The surface that this antibody Fv covers on glucose-1-phosphate adenylyltransferase, from Pentapetalae plants, is a patchwork of strand, short helix and loops, where charged and hydrophobic side chains lie close together. All structures and outcomes here are computed, and none has been tested by experiment.

Target sequence: MMPKYMQDTMMLGADYYETDAEVASLLAEGRVPIGIGENTKIKDCIIDKNARIGKNVVIANSAGIQEADRSLEGFYIRSGVTIILKNSVIQDGFVI

Starting antibody: VH: EVKLLESGPGLVQPSQTLSLTCTVSGFYDDEYALSWVRQPPGKGLEWIAAILFYGNTKYNSALKSRLSINRDTSKSQVFLKMNSLQTEDTAIYFCTRTSINSLFDYWGPGTMVTVSS VL: DIQMTQSPPSLSASLGDKVTITCQASQDIHPAVAWYQQKPGKAPRQLIRYASTLQLGTPSRFSGSGSGRDFSFSISNVASEDIASYYCLQYYSEATFGAGTKLEIK

Predicted structure:
């Protein structure tokens, strides 16, 4: 079981709670539960409500982008901070 | 294998409502943003609508009053409706997918819609 | 609304040429620019994202550059398979394509 890593990051939580049974069902289907998956690394991020971030994701803005409006993809960058929009899904292994 | 396939009426009369369906396979449709992009004959590409994660929607501001986009995850389908059709709405309509860092990464082959009396 | 002014509307090139297509945005949008190739009768294919990052499978003779409002797309060593229309896309706010550039081989 690999730990997740978060640096300088704020999470705004969720509008509702998924039970352990619901999480197990989502994972069995290859879906992404609310929250942050194993071995995901996140830096300088604001995570809005109900975000579903998979396993082995990297959110680091390694390109150092200061401003971007990537709302069709579920995020913004403002002053170098990545803002994951409400209800966004980030699949396992994706890199931002 | 990721696939998207558009279906629609082909020929429609002015003032009627267009209904288009995008059927997808190889991914869960509510975990990706899906968009409609159209192309009039001999002309360029125009993004018209997106349905995002879990029901969020976005529309091209010039067309917004005539559009609605919906999803039926049980059928792996996304639907576009466009009201008050005009001949200028004649185009090939494409369904396309967005993943992180790859806006419009997979496209369907498109479906031709002709608006004519 | 963000407008993308793409030029030229058409290009004629010889095999082996270098060609350049430009897009100017109506405001600062960097890096939210992508470039698409559309062969006749086919759906578009993304070649470049983030103004300059090649998509997997894009030949290295394709390149993109630019910042702020001014973006360029180039094909070095043009080949016959490059006959297509090329479109820029901004996705800073909504998604707006440029008008396109048709590339022909003379």
């Amino acid at each position: 079981m690999m730990p997740k890593y978060m640096q300088d990051t704020m999470m705004l939580g969720a509008d509702y709670y998924e039970t352990d049974a619901e999480v197990a069902s989502l994972l069995a289907e290859g879906r992404v539960p609310i929250g942050i998956g194993e071995n995901t690394k996140i830096k300088d991020c604001i995570i809005d409500k109900n975000a579903r971030i998979g396993k082995n994701v990297v959110i680091a803005n390694s390109a150092g982008i200061q401003e971007a409006d990537r709302s069709l993809e579920g995020f913004y960058i403002r002053s170098g901070v990545t803002i994951i929009l409400k209800n966004s899904v980030i699949q396992d292994g994706f890199v931002i | 294998e990721v696939k998207l396939l558009e279906s629609g009426p082909g020929l429609v009369q002015p003032s009627q409502t267009l209904s288009l369906t995008c059927t997808v396979s190889g991914f869960y449709d509510d975990e990706y943003a899906l968009s409609w992009v159209r192309q009039p004959p001999g002309k360029g590409l125009e993004w018209i609508a997106a349905i995002l994660f879990y029901g969020n929607t976005k529309y091209n501001s010039a067309l917004k009053s005539r559009l609605s986009i919906n999803r039926d995850t049980s059928k792996s389908q996304v639907f576009l409706k466009m009201n008050s059709l005009q001949t200028e709405d004649t185009a090939i309509y494409f369904c396309t997918r967005t993943s992180i860092n790859s806006l419009f990464d997979y496209w369907g082959p498109g479906t031709m819609v002709t608006v004519s009396s | 609304d963000i407008q993308m002014t793409q030029s030229p509307p058409s290009l004629s090139a010889s095999l082996g040429d270098k060609v350049t297509i430009t897009c100017q945005a109506s405001q600062d949008i960097h890096p939210a620019v992508a470039w698409y190739q559309q062969k006749p009768g086919k759906a578009p294919r993304q070649l470049i994202r983030y103004a300059s990052t090649l998509q997997l499978g894009t030949p290295s003779r394709f390149s993109g550059s630019g910042s702020g409002r001014d973006f360029s797309f180039s094909i070095s060593n043009v080949a016959s398979e490059d006959i297509a229309s090329y479109y820029c896309l901004q996705y800073y706010s909504e998604a707006t394509f440029g008008a396109g550039t048709k590339l022909e081989i003379k």

HC and LC denote the antibody's heavy and light chains, each numbered sequentially. Every mutant is made from, and compared with, the best design so far: the incumbent.

## Mutant 1

Problem: HC Ile100, in CDR-H3, lies against target Glu73, Phe75, Phe94 and Ile96. HC Asn101 hydrogen-bonds to target Arg70, Glu73 and Val95, and LC Tyr92 touches target Ala68. What do HC Ile100Asn, HC Asn101Gly and LC Tyr92Asn do together?

Solution: They are predicted to stabilize the complex, and all three enter the incumbent. HC Asn100 hydrogen-bonds to the target backbone at Glu73, Val89 and Gln91, while HC Gly101 keeps the Glu73 bond. LC Asn92 pairs backbone to backbone with target Asp69. Satisfying exposed backbone may help, but no single mutation can be credited.

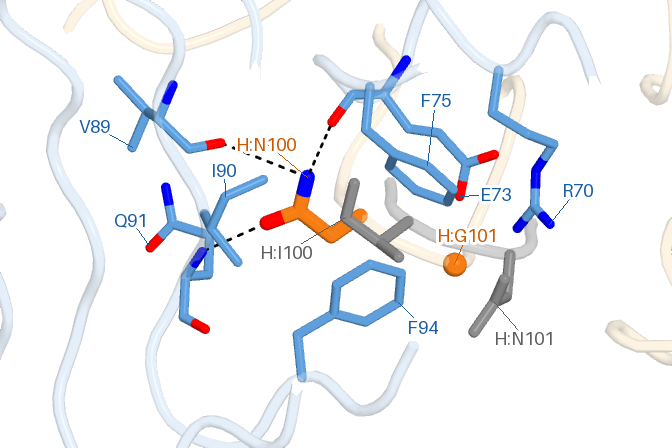
HC Ile100Asn and Asn101Gly near target Glu73, Val89 and Gln91, with old side chains gray, new ones orange and target residues blue. These views use one predicted model apiece and draw its polar contacts as dashes; only those that persist from model to model count as bonds in the text.

## Mutant 2

Problem: HC Tyr28 rests on target Arg31, and HC Phe53 covers target Glu73, Gly74, Ser88 and Val89. How do HC Tyr28Leu and Phe53Gln fare?

Solution: The pair is computed to be neutral. HC Leu28 still meets Arg31, and HC Gln53 trades broad coverage for contact with Val89, including a hydrogen bond to its backbone. The exchange may roughly balance.

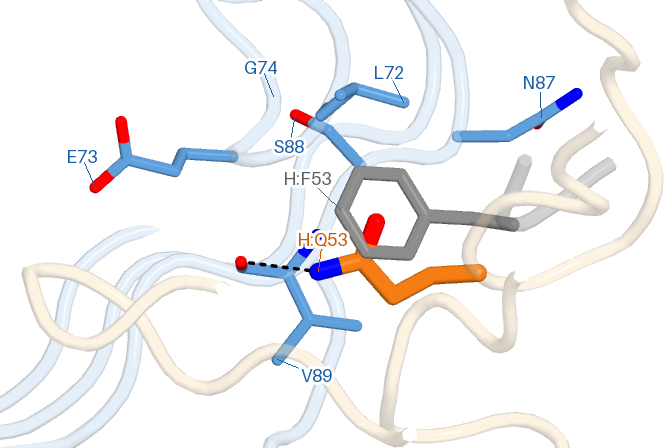
HC Phe53Gln beside target Glu73, Gly74, Ser88 and Val89.

## Mutant 3

Problem: LC Tyr50 hydrogen-bonds to target Arg70 and touches Phe94, while LC Asn92 adjoins target Ala68 and Asp69. What follows from LC Tyr50Trp and Asn92Arg, with HC Tyr28Asn beside target Arg31?

Solution: Predicted stability hardly moves. Both new LC side chains reach target Ile65, and HC Asn28 stays against Arg31. LC Arg92 retains the bond to Asp69, plausibly because it uses only backbone atoms.

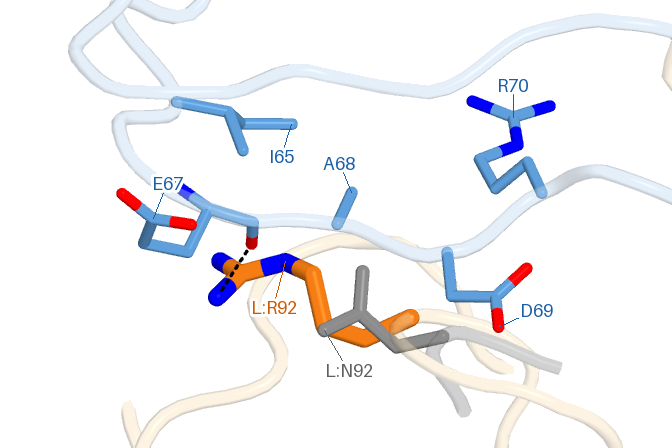
LC Asn92Arg near target Ile65, Ala68 and Asp69.

## Mutant 4

Problem: HC Tyr28, in CDR-H1, lays its ring against target Arg31. What does HC Tyr28Leu do alone?

Solution: It is computed to make little difference. Leucine preserves the contact, suggesting that the aromatic ring is dispensable.

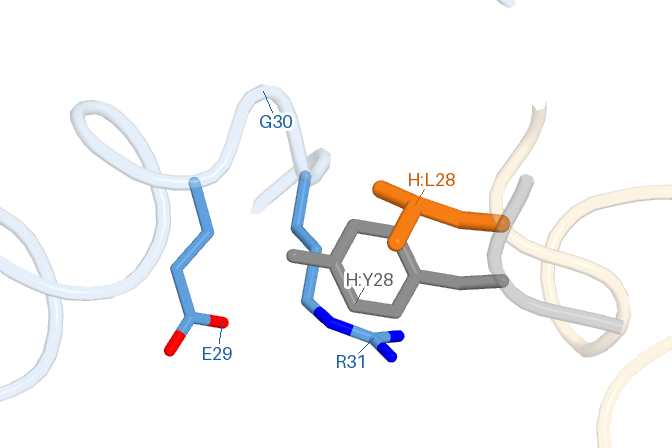
HC Tyr28Leu beside target Glu29 and Arg31.

## Mutant 5

Problem: HC Asn100 bonds to the target backbone, while LC Pro31 and Ala32 graze target Ile65 and Arg70, respectively. What happens with HC Asn100Pro, LC Pro31Lys and LC Ala32Val?

Solution: The prediction is level with the incumbent. HC Pro100 loses the hydrogen bonds but touches target Glu73 and Phe94. LC Val32 meets Arg70, and LC Lys31 finds no lasting partner. Nonpolar contact may compensate for the missing bonds.

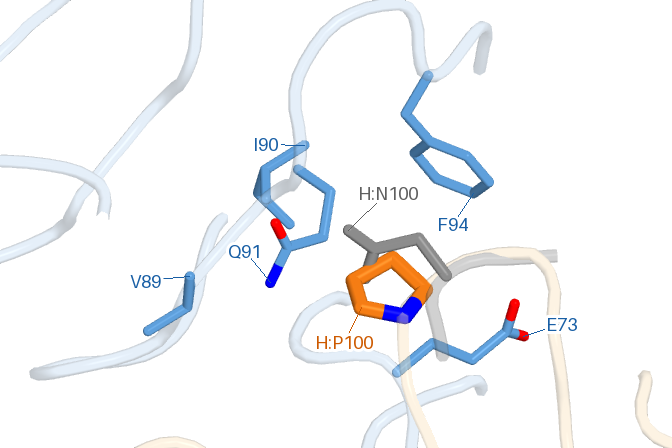
HC Asn100Pro among target Glu73, Val89, Gln91 and Phe94.

## Mutant 6

Problem: LC Tyr50, in CDR-L2, hydrogen-bonds to target Arg70 and touches Phe94. What does removing its hydroxyl through LC Tyr50Phe do?

Solution: The mutation is computed to be neither favorable nor unfavorable. Phenylalanine only brushes both residues, so the original contacts apparently contribute little.

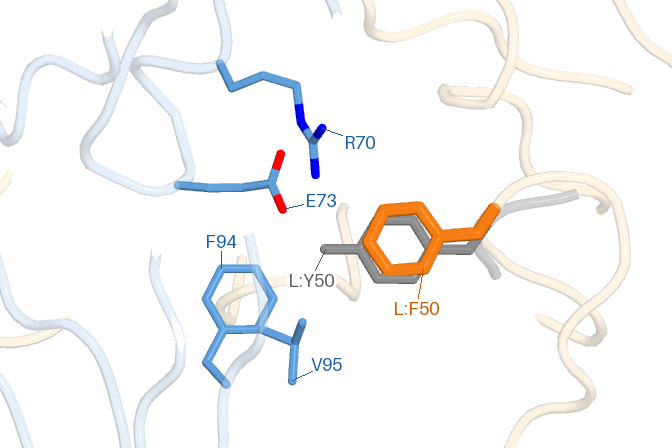
LC Tyr50Phe near target Arg70 and Phe94.

## Mutant 7

Problem: HC Tyr54 touches target Asn87, and HC Asn100 bonds to the backbone of target Glu73, Val89 and Gln91. How does the complex respond to HC Tyr54Phe and Asn100Asp?

Solution: This pair is predicted to destabilize the complex. HC Phe54 keeps its contact, but HC Asp100 retains only the Gln91 hydrogen bond. Since proline was tolerated, lost bonds alone seem insufficient as an explanation. A negative charge near backbone carbonyls and Glu73 is the likelier cause, though it is not tested alone.

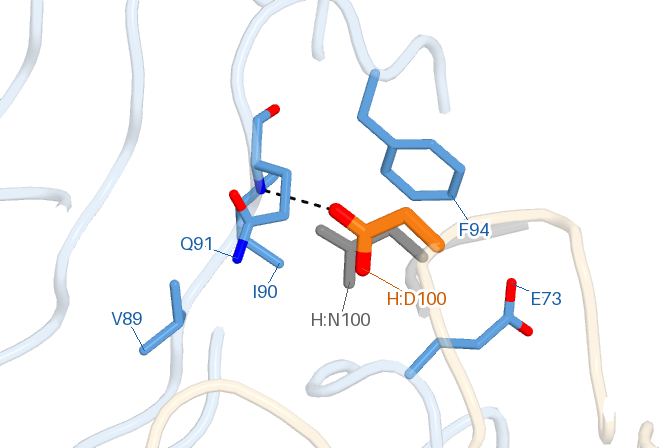
HC Asn100Asp near target Glu73, Val89 and Gln91.

## Mutant 8

Problem: LC Tyr91 leans on target Arg70 and Glu73, LC Ser93 skims target Asp69, and LC Tyr50 bonds to Arg70. Where do LC Tyr50Trp, Tyr91Lys and Ser93Tyr lead?

Solution: No appreciable change is predicted. LC Trp50 lies against Arg70, LC Tyr93 remains marginal, and LC Lys91 brings positive charge close to Arg70. The contacts do not explain why that apparent repulsion is tolerated.

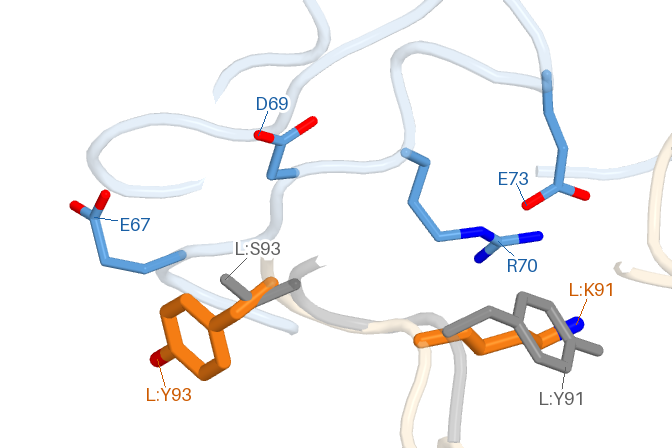
LC Tyr91Lys and Ser93Tyr near target Asp69, Arg70 and Glu73.

## Mutant 9

Problem: HC Ala33 touches target Leu72, and HC Asn100 engages the target backbone. What comes of the hydrophobic mutations HC Ala33Ile and Asn100Val?

Solution: Together they are computed to be neutral. HC Ile33 spans target Leu72 and Glu73, while HC Val100 contacts target Ile90 and Phe94. Again, nonpolar packing may stand in for hydrogen bonds.

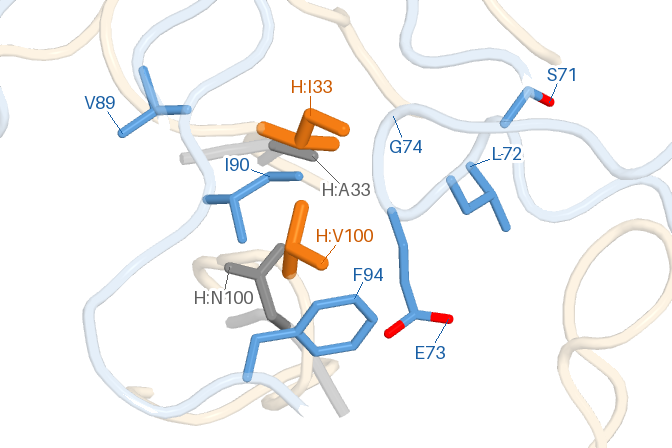
HC Asn100Val and Ala33Ile with target Leu72, Glu73, Ile90 and Phe94.

## Mutant 10

Problem: HC Tyr28 contacts target Arg31, while LC Ala32 and Ala95 just reach target Arg70 and Leu72, respectively. What is the effect of HC Tyr28Gly, LC Ala32Ser and LC Ala95Thr?

Solution: The complex is predicted to be about as stable as before. HC Gly28 has no persistent contact, and both LC positions stay peripheral. Even the whole side chain at HC 28 seems expendable.

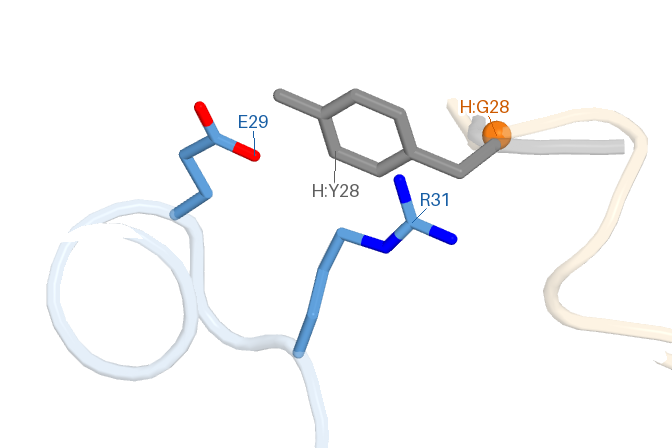
HC Tyr28Gly near target Glu29 and Arg31.

## Mutant 11

Problem: HC Glu31 forms a salt bridge with target Arg31 and touches Val89. HC Tyr28 also meets the arginine, and HC Tyr32 grazes target Gln91. What do HC Tyr28Asp, Glu31Leu and Tyr32Phe do?

Solution: They are predicted to destabilize the complex strongly. HC Leu31 retains the packing but loses the salt bridge, HC Asp28 forms its own bridge to the arginine, and HC Phe32 disengages. Losing the acid at HC 31 is a plausible cause, with a bridge from elsewhere no substitute, but the mutations are not separated.

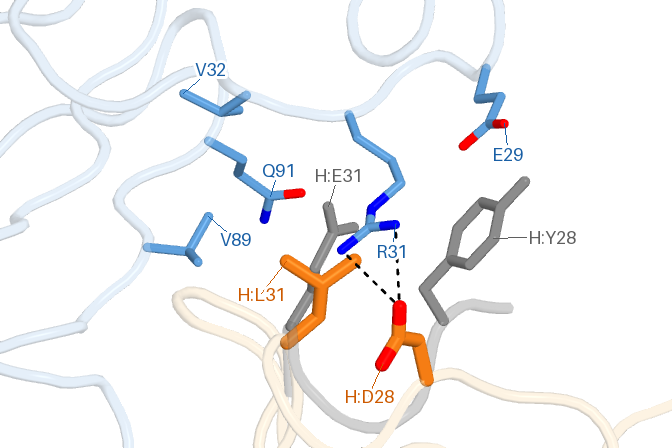
HC Glu31Leu and Tyr28Asp around target Arg31 and Val89.

## Mutant 12

Problem: HC Glu31 pairs with target Arg31 and touches Val89. What happens when HC Glu31Asp shortens it?

Solution: The mutation is computed to be favorable and joins the incumbent. HC Asp31 keeps the salt bridge while giving up the packing. HC Tyr54 gains a hydrogen bond to the arginine, and HC Asp30 loses its bridge. The shorter, less flexible acid may hold the charge pair at a lower cost.

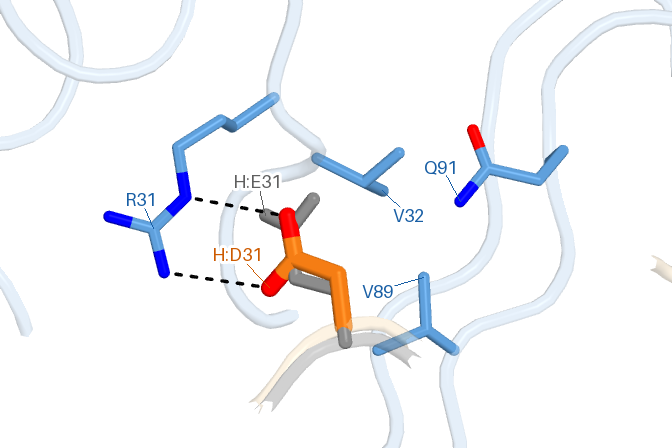
HC Glu31Asp beside target Arg31 and Val89.

## Mutant 13

Problem: HC Asn56, in CDR-H2, makes only glancing contact with target Lys86. How does HC Asn56Met compare?

Solution: Predicted stability is essentially unchanged. Methionine merely brushes target Leu85, probably lying too far out for its hydrophobicity to matter.

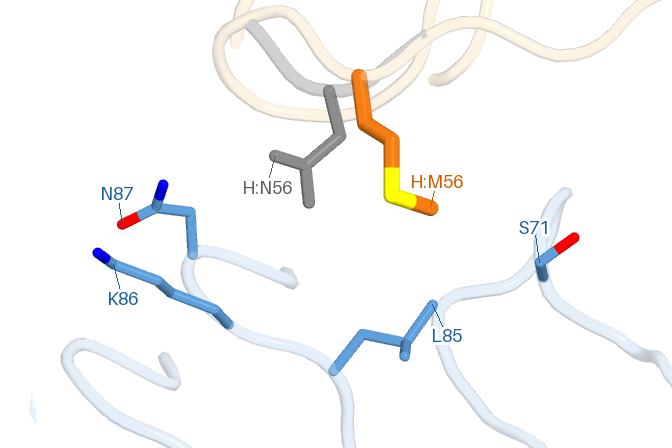
HC Asn56Met near target Leu85 and Lys86.

## Mutant 14

Problem: HC Gly101 bonds through its backbone to target Glu73, and HC Leu103 contacts target Leu72 and Glu73. What results from HC Gly101Ala and Leu103Gln?

Solution: The computed effect is negligible. HC Ala101 loses its hold, while HC Gln103 hydrogen-bonds to Glu73 but leaves Leu72. One polar contact may simply replace another.

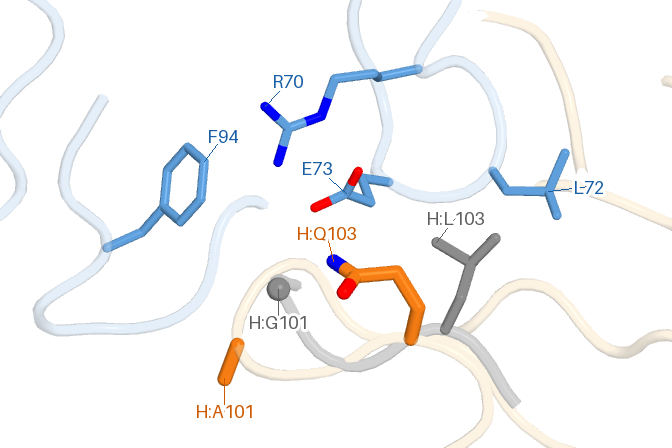
HC Leu103Gln and Gly101Ala near target Leu72 and Glu73.

## Mutant 15

Problem: HC Tyr54 hydrogen-bonds to target Arg31 and touches Arg52 and Asn87, while LC Ser93 skims target Asp69. What do HC Tyr54Ser and LC Ser93Tyr bring?

Solution: The pair is predicted to stabilize the complex and is carried forward. HC Ser54 keeps only the Asn87 contact, and LC Tyr93 grazes target Glu67 and Asp69. Meanwhile, HC Phe53 reaches Asn87, and HC Ala50 and Thr98 meet target Leu72. A smaller residue at HC 54 may let the loop settle closer, although neither mutation is tested alone.

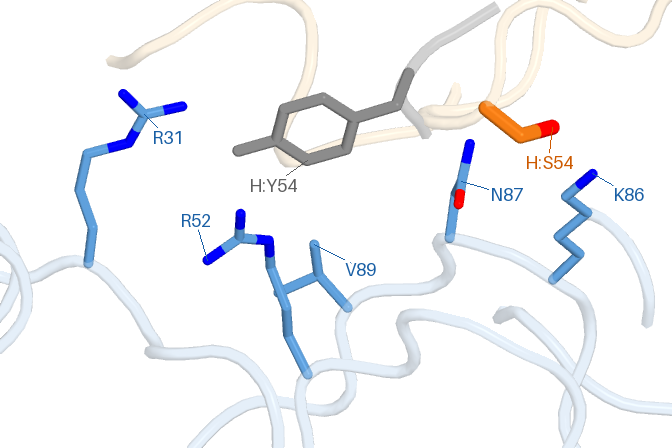
HC Tyr54Ser near target Arg31, Arg52 and Asn87.

## What the target wants

The best design is mutant 15, carrying HC Glu31Asp, Tyr54Ser, Ile100Asn and Asn101Gly with LC Tyr92Asn and Ser93Tyr. It is computed to be far more favorable than the start, and its interface is modelled with confidence.

Final antibody: VH: EVKLLESGPGLVQPSQTLSLTCTVSGFYDDDYALSWVRQPPGKGLEWIAAILFSGNTKYNSALKSRLSINRDTSKSQVFLKMNSLQTEDTAIYFCTRTSNGSLFDYWGPGTMVTVSS VL: DIQMTQSPPSLSASLGDKVTITCQASQDIHPAVAWYQQKPGKAPRQLIRYASTLQLGTPSRFSGSGSGRDFSFSISNVASEDIASYYCLQYNYEATFGAGTKLEIK

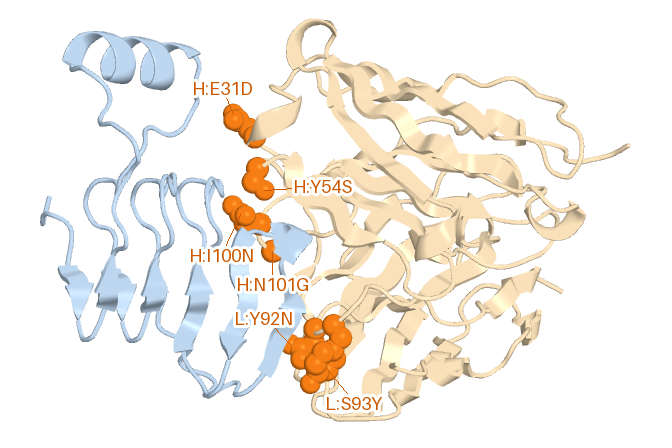
The whole final complex, with the target pale blue, the binder pale orange and side chains that differ from the start as orange spheres.

The predictions favor an acid at HC 31 facing target Arg31, with aspartate preferred to glutamate. They favor an uncharged residue at HC 100: asparagine satisfies the target backbone at Glu73, Val89 and Gln91, though proline and valine hold up in combination with other mutations.

In the final model, target Leu72 is enclosed by HC Ala33, Ala50, Leu52, Thr98 and Phe104, suggesting a need for largely nonpolar surroundings. HC Phe53 covers the adjacent surface, beside a small serine at HC 54. HC Gly101 and LC Asn92 use their backbones to bond to target Glu73 and Asp69, respectively.

HC 28, HC 56 and LC 50 appear permissive, and added bulk at the fringe brings little predicted benefit by itself. The changes to avoid, with the caution that each was seen only in combination, are a negative charge at HC 100 and a hydrophobic replacement for the acid at HC 31.